The starting design is a 118-residue nanobody (VHH) set against an acylphosphatase from the PVC group of bacteria. Every structure and outcome here comes from computation, not from measurement.

Target sequence: MKGHSKQHIRCIFHGRVQGVGFRYTTLHVAGRYDVAGHVRNMPDGTVELVAEGAPGEIEKFIAEVEKRMERYISHKTVERSNQIAGLEGFDIAF

Starting nanobody: QVQLQESGGGLVQAGGSLRLSCAGSGRTDGIVNMAWFRQAPGKEREFVSSIIVEDDFTVYRDSVKGRFTIARDNAANAVYLQMNSLKPEDTAVYYCAAEVFGQSTDYWGQGTQVTVSS

The predicted pose of the binder on its target:
Amino acid sequence: MKGHSKQHIRCIFHGRVQGVGFRYTTLHVAGRYDVAGHVRNMPDGTVELVAEGAPGEIEKFIAEVEKRMERYISHKTVERSNQIAGLEGFDIAF
Amino acid sequence: QVQLQESGGGLVQAGGSLRLSCAGSGRTDGIVNMAWFRQAPGKEREFVSSIIVEDDFTVYRDSVKGRFTIARDNAANAVYLQMNSLKPEDTAVYYCAAEVFGQSTDYWGQGTQVTVSS
Repeated sequence: MKGHSKQHIRCIFHGRVQGVGFRYTTLHVAGRYDVAGHVRNMPDGTVELVAEGAPGEIEKFIAEVEKRMERYISHKTVERSNQIAGLEGFDIAF
Repeated sequence: QVQLQESGGGLVQAGGSLRLSCAGSGRTDGIVNMAWFRQAPGKEREFVSSIIVEDDFTVYRDSVKGRFTIARDNAANAVYLQMNSLKPEDTAVYYCAAEVFGQSTDYWGQGTQVTVSS
């Protein structure tokens, strides 16, 4: 297994997070870090962010997304795992 | 309500060019982002490019960088995708999408077919 330090994270962002450019901002930020995954609008009005990569890269990535979108985010929930799905690239999902 | 209509698709040889257009109508003043997605048969819809209305900030899928250019015409409520150096793997139905301030659901066009032959 390559990258035994890799982590899989699932973040759910709550707030006025849909209809504010969240997904496209996330995609832009993802291009600056070595992360793979997706960002998606959920039917319940939340935004799901899934990322795989080194824990430090993931932390920096999520922190920058939160900083840019802070005025829209009320809170997030986070699930971390060492069970790697092997995601490649970063994209907007539906 | 926002209505989107794509045009400009067609059949083109590899190495060729096409320019896709997406015209918005209806209540377009709330659009915050316009984007192009594409879907090949049997594949999931994938992001191609987007432009944020406020500052014309553009984002591209890595595989199209340097070949595709997105641009917006504010006066016409339209977005364009200039596609150069086309490859067979660019073959797909291309969809225009709009994100509207405060709304959870994207608006979608009907799609326009792009077919790149070798």

Residues are numbered sequentially along each chain, not by an antibody scheme. The nanobody surrounds the target's helical Tyr24 with Asn33 and Ala35 of CDR1, Ser50 of CDR2, and framework residues Phe37 and Phe47. Its Phe57 and Val59 rest on target His28, while its framework covers target Ile92 and Phe94 and pairs Arg61 with target Asp91. CDR3 follows the target loop from Gln18 to Gly21 and brings two acids, Glu99 and Asp106, to target Arg23. This design is the first template, and a variant replaces the template only by improving on it.

## Variant 1: Glu99Gln

Binding after Glu99Gln is predicted to be much weaker. In CDR3, Glu99 forms a salt bridge with target Arg23 and hydrogen bonds to the backbone of target Gly19 and Gly21. Glutamine keeps the packing and the Gly21 bond but loses the salt bridge and the Gly19 bond, and a new contact between binder Phe101 and target Val20 does not compensate. Since the side chains are nearly the same size, the missing charge is the likely cause.

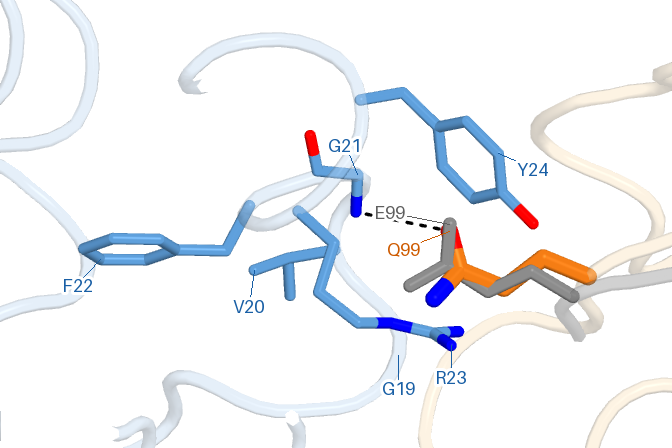
Glu99Gln beside target Gly19 to Tyr24, with the old side chain gray, the new one orange and the target's residues blue. Here and below, any dashes link polar atoms that lie close in one sampled model; the text goes by what most predictions agree on, which may be fewer bonds.

## Variant 2: Gly30Ser and Ser104Gly

Together, Gly30Ser and Ser104Gly are predicted to strengthen binding. Position 30 in CDR1 has no consistent target contact before or after. In CDR3, position 104 gives up its hydrogen bond and packing with target Gln18 but keeps its backbone hydrogen bond to target Asn41. Glycine may let the loop settle more easily, though neither substitution can be credited alone. Both enter the template.

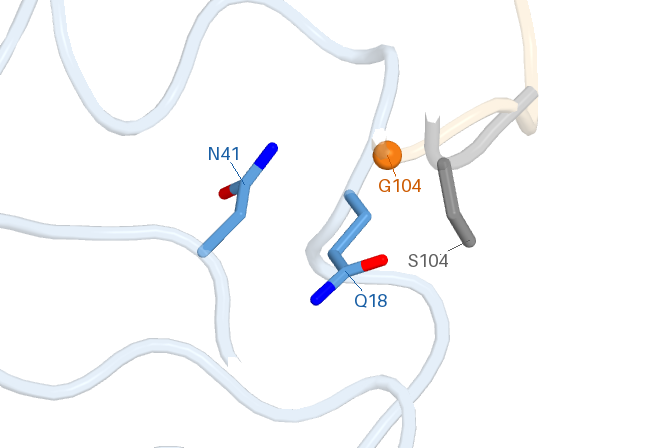
Ser104Gly with target Gln18 and Asn41.

## Variant 3: Asp106Asn

The computed effect of Asp106Asn on binding is strongly unfavorable. This CDR3 aspartate forms a salt bridge with target Arg23, which asparagine exchanges for hydrogen bonds to target Arg23 and Tyr24. With shape almost unchanged, it appears that neutral hydrogen bonds cannot replace the charge pair.

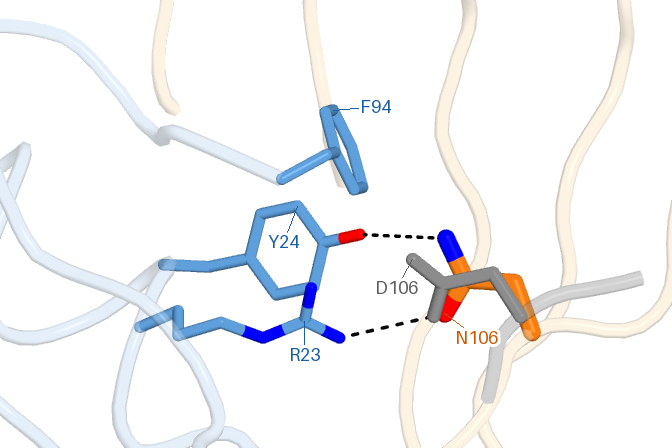
Asp106Asn with target Arg23, Tyr24 and Phe94.

## Variant 4: Gly104Leu

For Gly104Leu, the predicted binding outlook is strongly negative. Leucine lies against target Asn41, but the backbone hydrogen bond to that residue disappears and the nanobody shifts. Binder Gly102 and Gln103 also lose their backbone bonds to target Gly19. The bulky side chain seems to push CDR3 out of register with the target loop.

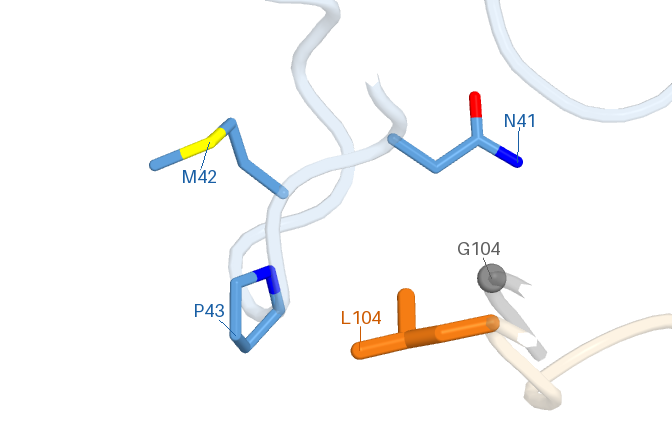
Gly104Leu near target Asn41, Met42 and Pro43, with the old binder laid onto the new pose.

## Variant 5: Glu99Asp and Gly102Asp

Binding after Glu99Asp and Gly102Asp is expected to be weaker. Binder Asp99 still pairs with target Arg23 and touches target Tyr24, but lacks the template glutamate's hydrogen bonds to the target backbone from Gly19 to Gly21. Binder position 102 keeps its backbone bond to Gly19. The shorter acid at 99 may be unable to reach both arginine and loop, although the paired substitutions leave the cause open.

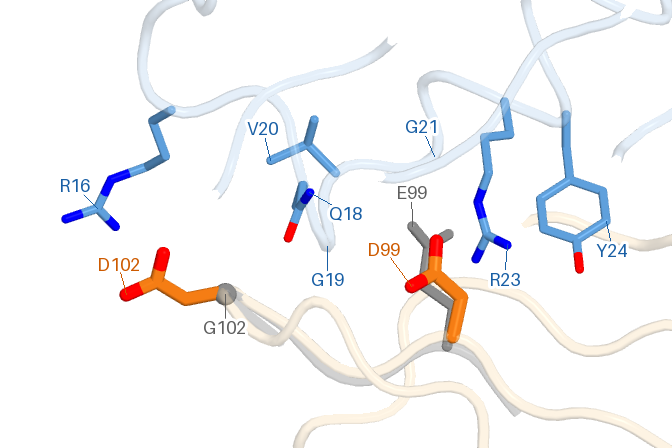
Glu99Asp and Gly102Asp with the target's Gln18 to Gly21 loop, Arg23 and Tyr24.

## Variant 6: Asp106Gln

Asp106Gln is predicted to weaken binding greatly. Like asparagine, glutamine hydrogen bonds to target Arg23 and Tyr24 in place of the salt bridge. Elsewhere, binder Glu54 gains a salt bridge with target Arg71, and binder Phe101 meets target Arg16. Neither these contacts nor the longer reach makes up the loss, which again points to charge.

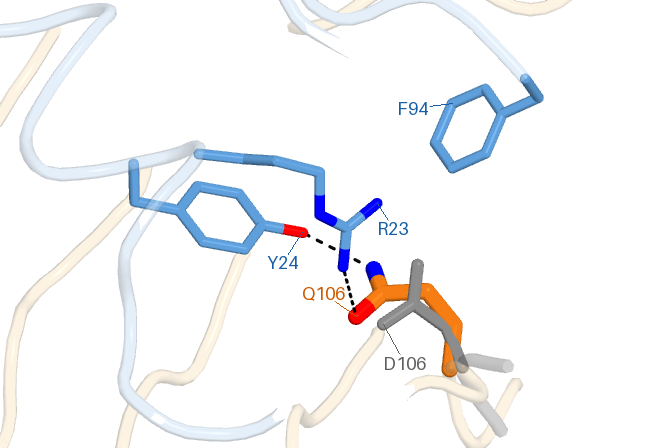
Asp106Gln with target Arg23, Tyr24 and Phe94.

## Variant 7: Val59Phe

The modelled effect of Val59Phe on binding is essentially nil. In the template, this CDR2 valine rests on target His28, and phenylalanine extends the contact to target Tyr24. Binder Phe37 also gains packing with target Ile92, and binder Phe47 a backbone hydrogen bond to target Asp91. The ring fits, but the added contacts bring no clear benefit, so Val59 stays.

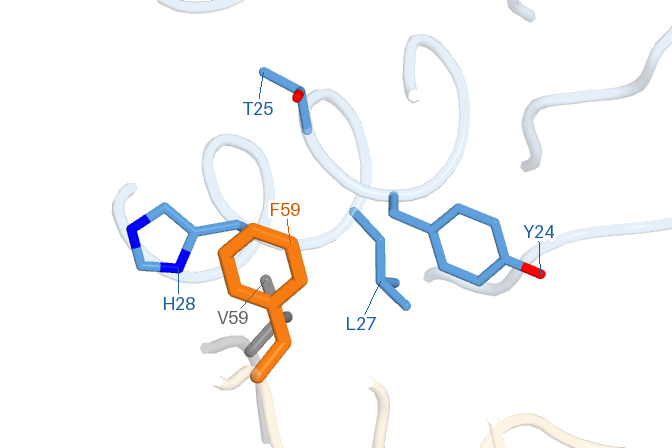
Val59Phe with target Tyr24, Thr25, Leu27 and His28.

## Variant 8: Gly104His

The computed binding outlook for Gly104His is negative. Histidine keeps the backbone hydrogen bond to target Asn41 and adds packing against target Gln18, so the contacts alone do not explain the decline. This part of CDR3 may prefer a backbone shape that comes most easily to glycine.

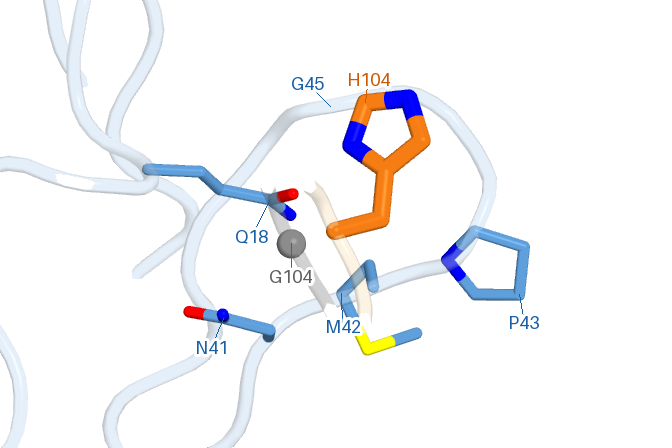
Gly104His with target Gln18, Asn41, Met42 and Pro43.

## Variant 9: Asp106Ser

Binding after Asp106Ser is predicted to be far weaker. Short and uncharged, serine only grazes target Arg23, where aspartate makes a salt bridge. A small polar residue is evidently no more a substitute for the acid than the amides are.

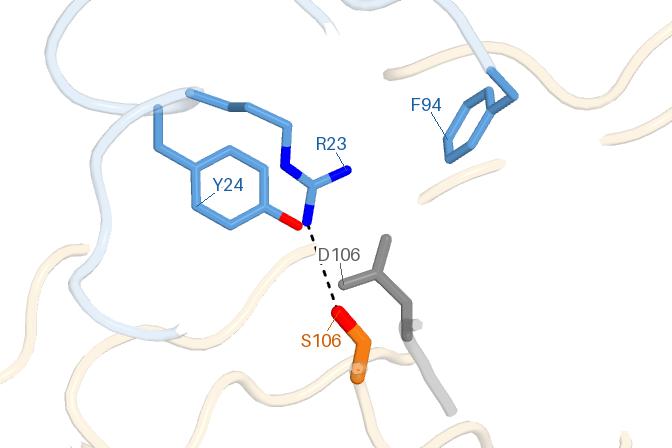
Asp106Ser with target Arg23, Tyr24 and Phe94.

## Variant 10: Phe57Leu

Phe57Leu is expected to strengthen binding. Either side chain at this CDR2 position lies against target His28, and with leucine, binder Phe37 gains contact with target Ile92. The smaller residue may let the framework seat more closely. That same framework contact appears with Val59Phe to no advantage, however, so it is at most a partial explanation. Leu57 joins the template.

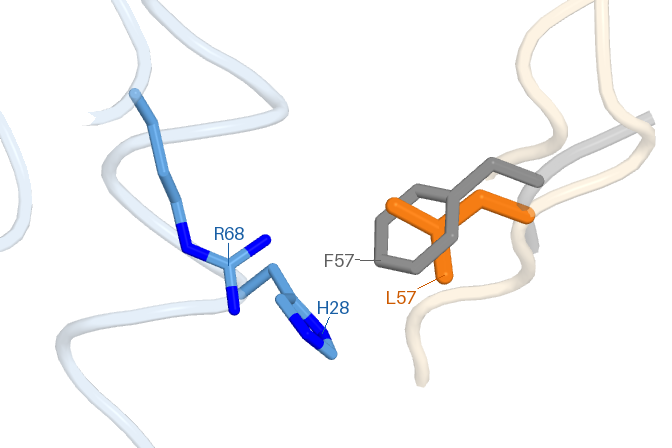
Phe57Leu with target His28 and Arg68.

## Variant 11: Asp106Arg

The predicted effect of Asp106Arg on binding is strongly unfavorable. It puts a positive charge where the template offers a negative partner to target Arg23. The variant cannot be placed reliably on the target, so its contacts are unknown. Repulsion is plausible, on top of the lost salt bridge common to the other substitutions here.

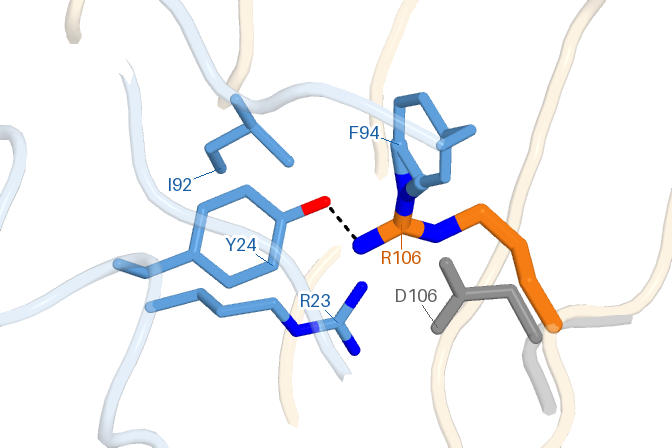
Asp106Arg with target Arg23, Tyr24, Ile92 and Phe94.

## Variant 12: Gly104Thr

For Gly104Thr, the modelled binding outlook is negative. Threonine restores the hydrogen bond and packing that the original serine makes with target Gln18, and keeps the backbone bond to target Asn41. Binder Gln103, however, loses its backbone bond to target Gly19. Taken with leucine and histidine, this suggests that a side chain here costs more in loop fit than it earns in contact.

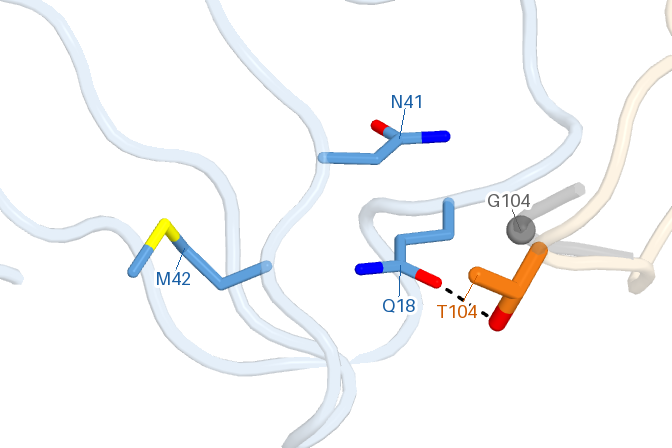
Gly104Thr with target Gln18, Asn41 and Met42.

## Variant 13: Gln103Glu

Binding after Gln103Glu is computed to be about the same. This CDR3 residue meets target Gly19 backbone to backbone, and glutamate preserves that hydrogen bond. The added charge finds no target partner, which probably explains the indifference. The template keeps Gln103.

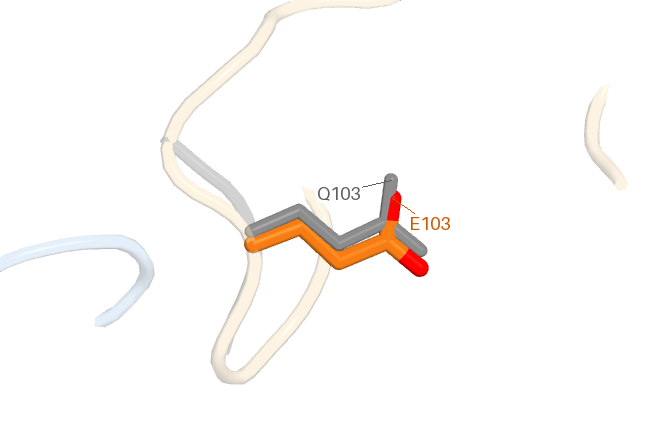
Gln103Glu, with no target residue close enough to be drawn.

## Variant 14: Ile52Phe

Ile52Phe is predicted to strengthen binding. The CDR2 isoleucine only brushes target Thr25, whereas phenylalanine packs against both Tyr24 and Thr25 on the target helix. The larger ring appears to fill space that isoleucine leaves open. The gain comes even though binder Glu46 now lies near target Asp91, another negative charge. Phe52 is carried forward.

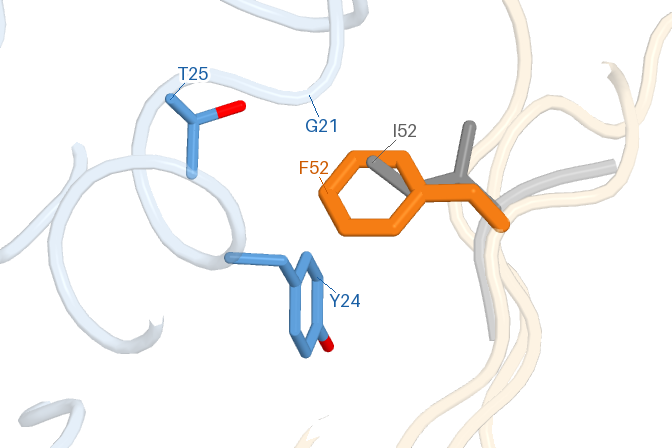
Ile52Phe with target Gly21, Tyr24 and Thr25.

## Variant 15: Gly102Leu

The computed effect of Gly102Leu on binding is negligible. The backbone hydrogen bond to target Gly19 persists, and leucine adds no contact, so Gly102 stays. Unlike binder position 104, this CDR3 glycine site accepts bulk. That hints that Glu99Asp drives the decline in variant 5, though aspartate at 102 is never tested alone.

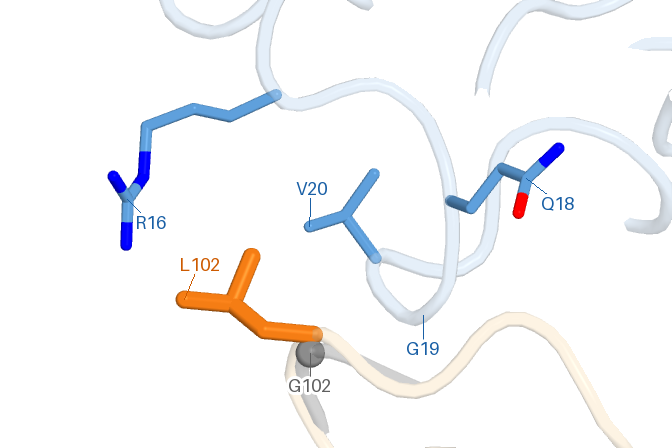
Gly102Leu with target Arg16, Gln18, Gly19 and Val20.

## Variant 16: Phe101Leu

The predicted binding outlook for Phe101Leu is neutral. In CDR3, phenylalanine makes only glancing contact with target Gly19 and Val20, and leucine just skims Gly19. There seems to be little packing to lose, and the template keeps Phe101.

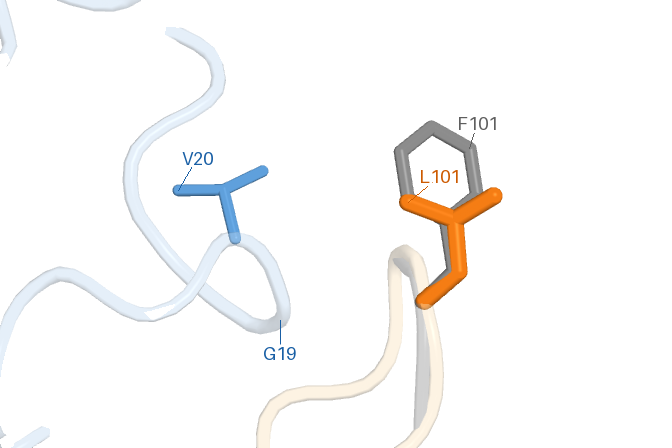
Phe101Leu with target Gly19 and Val20.

## The resulting design and what the target wants

The best design is variant 14, which carries Gly30Ser, Ile52Phe, Phe57Leu and Ser104Gly. Its predicted binding is far better than that of the starting nanobody, and its interface is modelled with confidence.

Final nanobody: QVQLQESGGGLVQAGGSLRLSCAGSGRTDSIVNMAWFRQAPGKEREFVSSIFVEDDLTVYRDSVKGRFTIARDNAANAVYLQMNSLKPEDTAVYYCAAEVFGQGTDYWGQGTQVTVSS

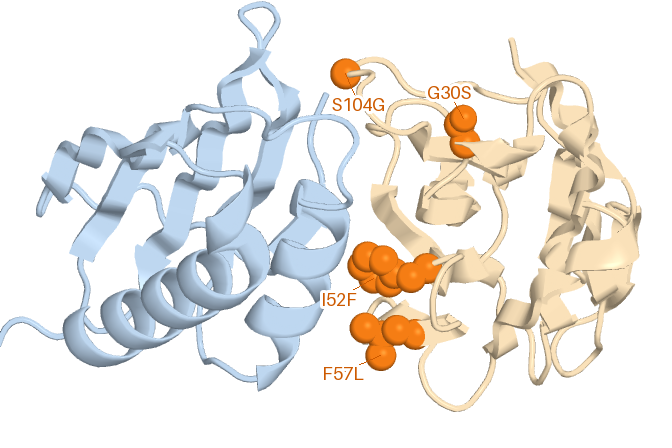
The whole final complex, with the target pale blue, the binder pale orange and the side chains that differ from the start as orange spheres.

Above all, the predictions favor acids at binder positions 99 and 106, facing target Arg23. Glutamate suits 99, where it also reaches the backbone of the target loop, and aspartate suits 106. Between them, binder positions 102 to 104 hold target Gly19 and Asn41 through backbone hydrogen bonds. Glycine is preferred at 104, while leucine at 101 or 102 and glutamate at 103 are tolerated without gain.

Along the target helix, the predictions favor hydrophobic side chains sized to their sites: phenylalanine at binder position 52 against target Tyr24 and Thr25, leucine at 57 against target His28, and either valine or phenylalanine at 59. Binder Asn33, Ala35, Phe37, Phe47, Ser50, Arg61 and Trp108 also line the interface, but their preferences are untested, as is the separate contribution of Ser30.

The changes to avoid, by these predictions, are neutralizing either acid, reversing the charge at 106, placing a larger side chain at 104 and, less certainly, shortening Glu99. Extra contacts are a poor trade when they come at the expense of the Arg23 salt bridges or the backbone pairing with the target loop.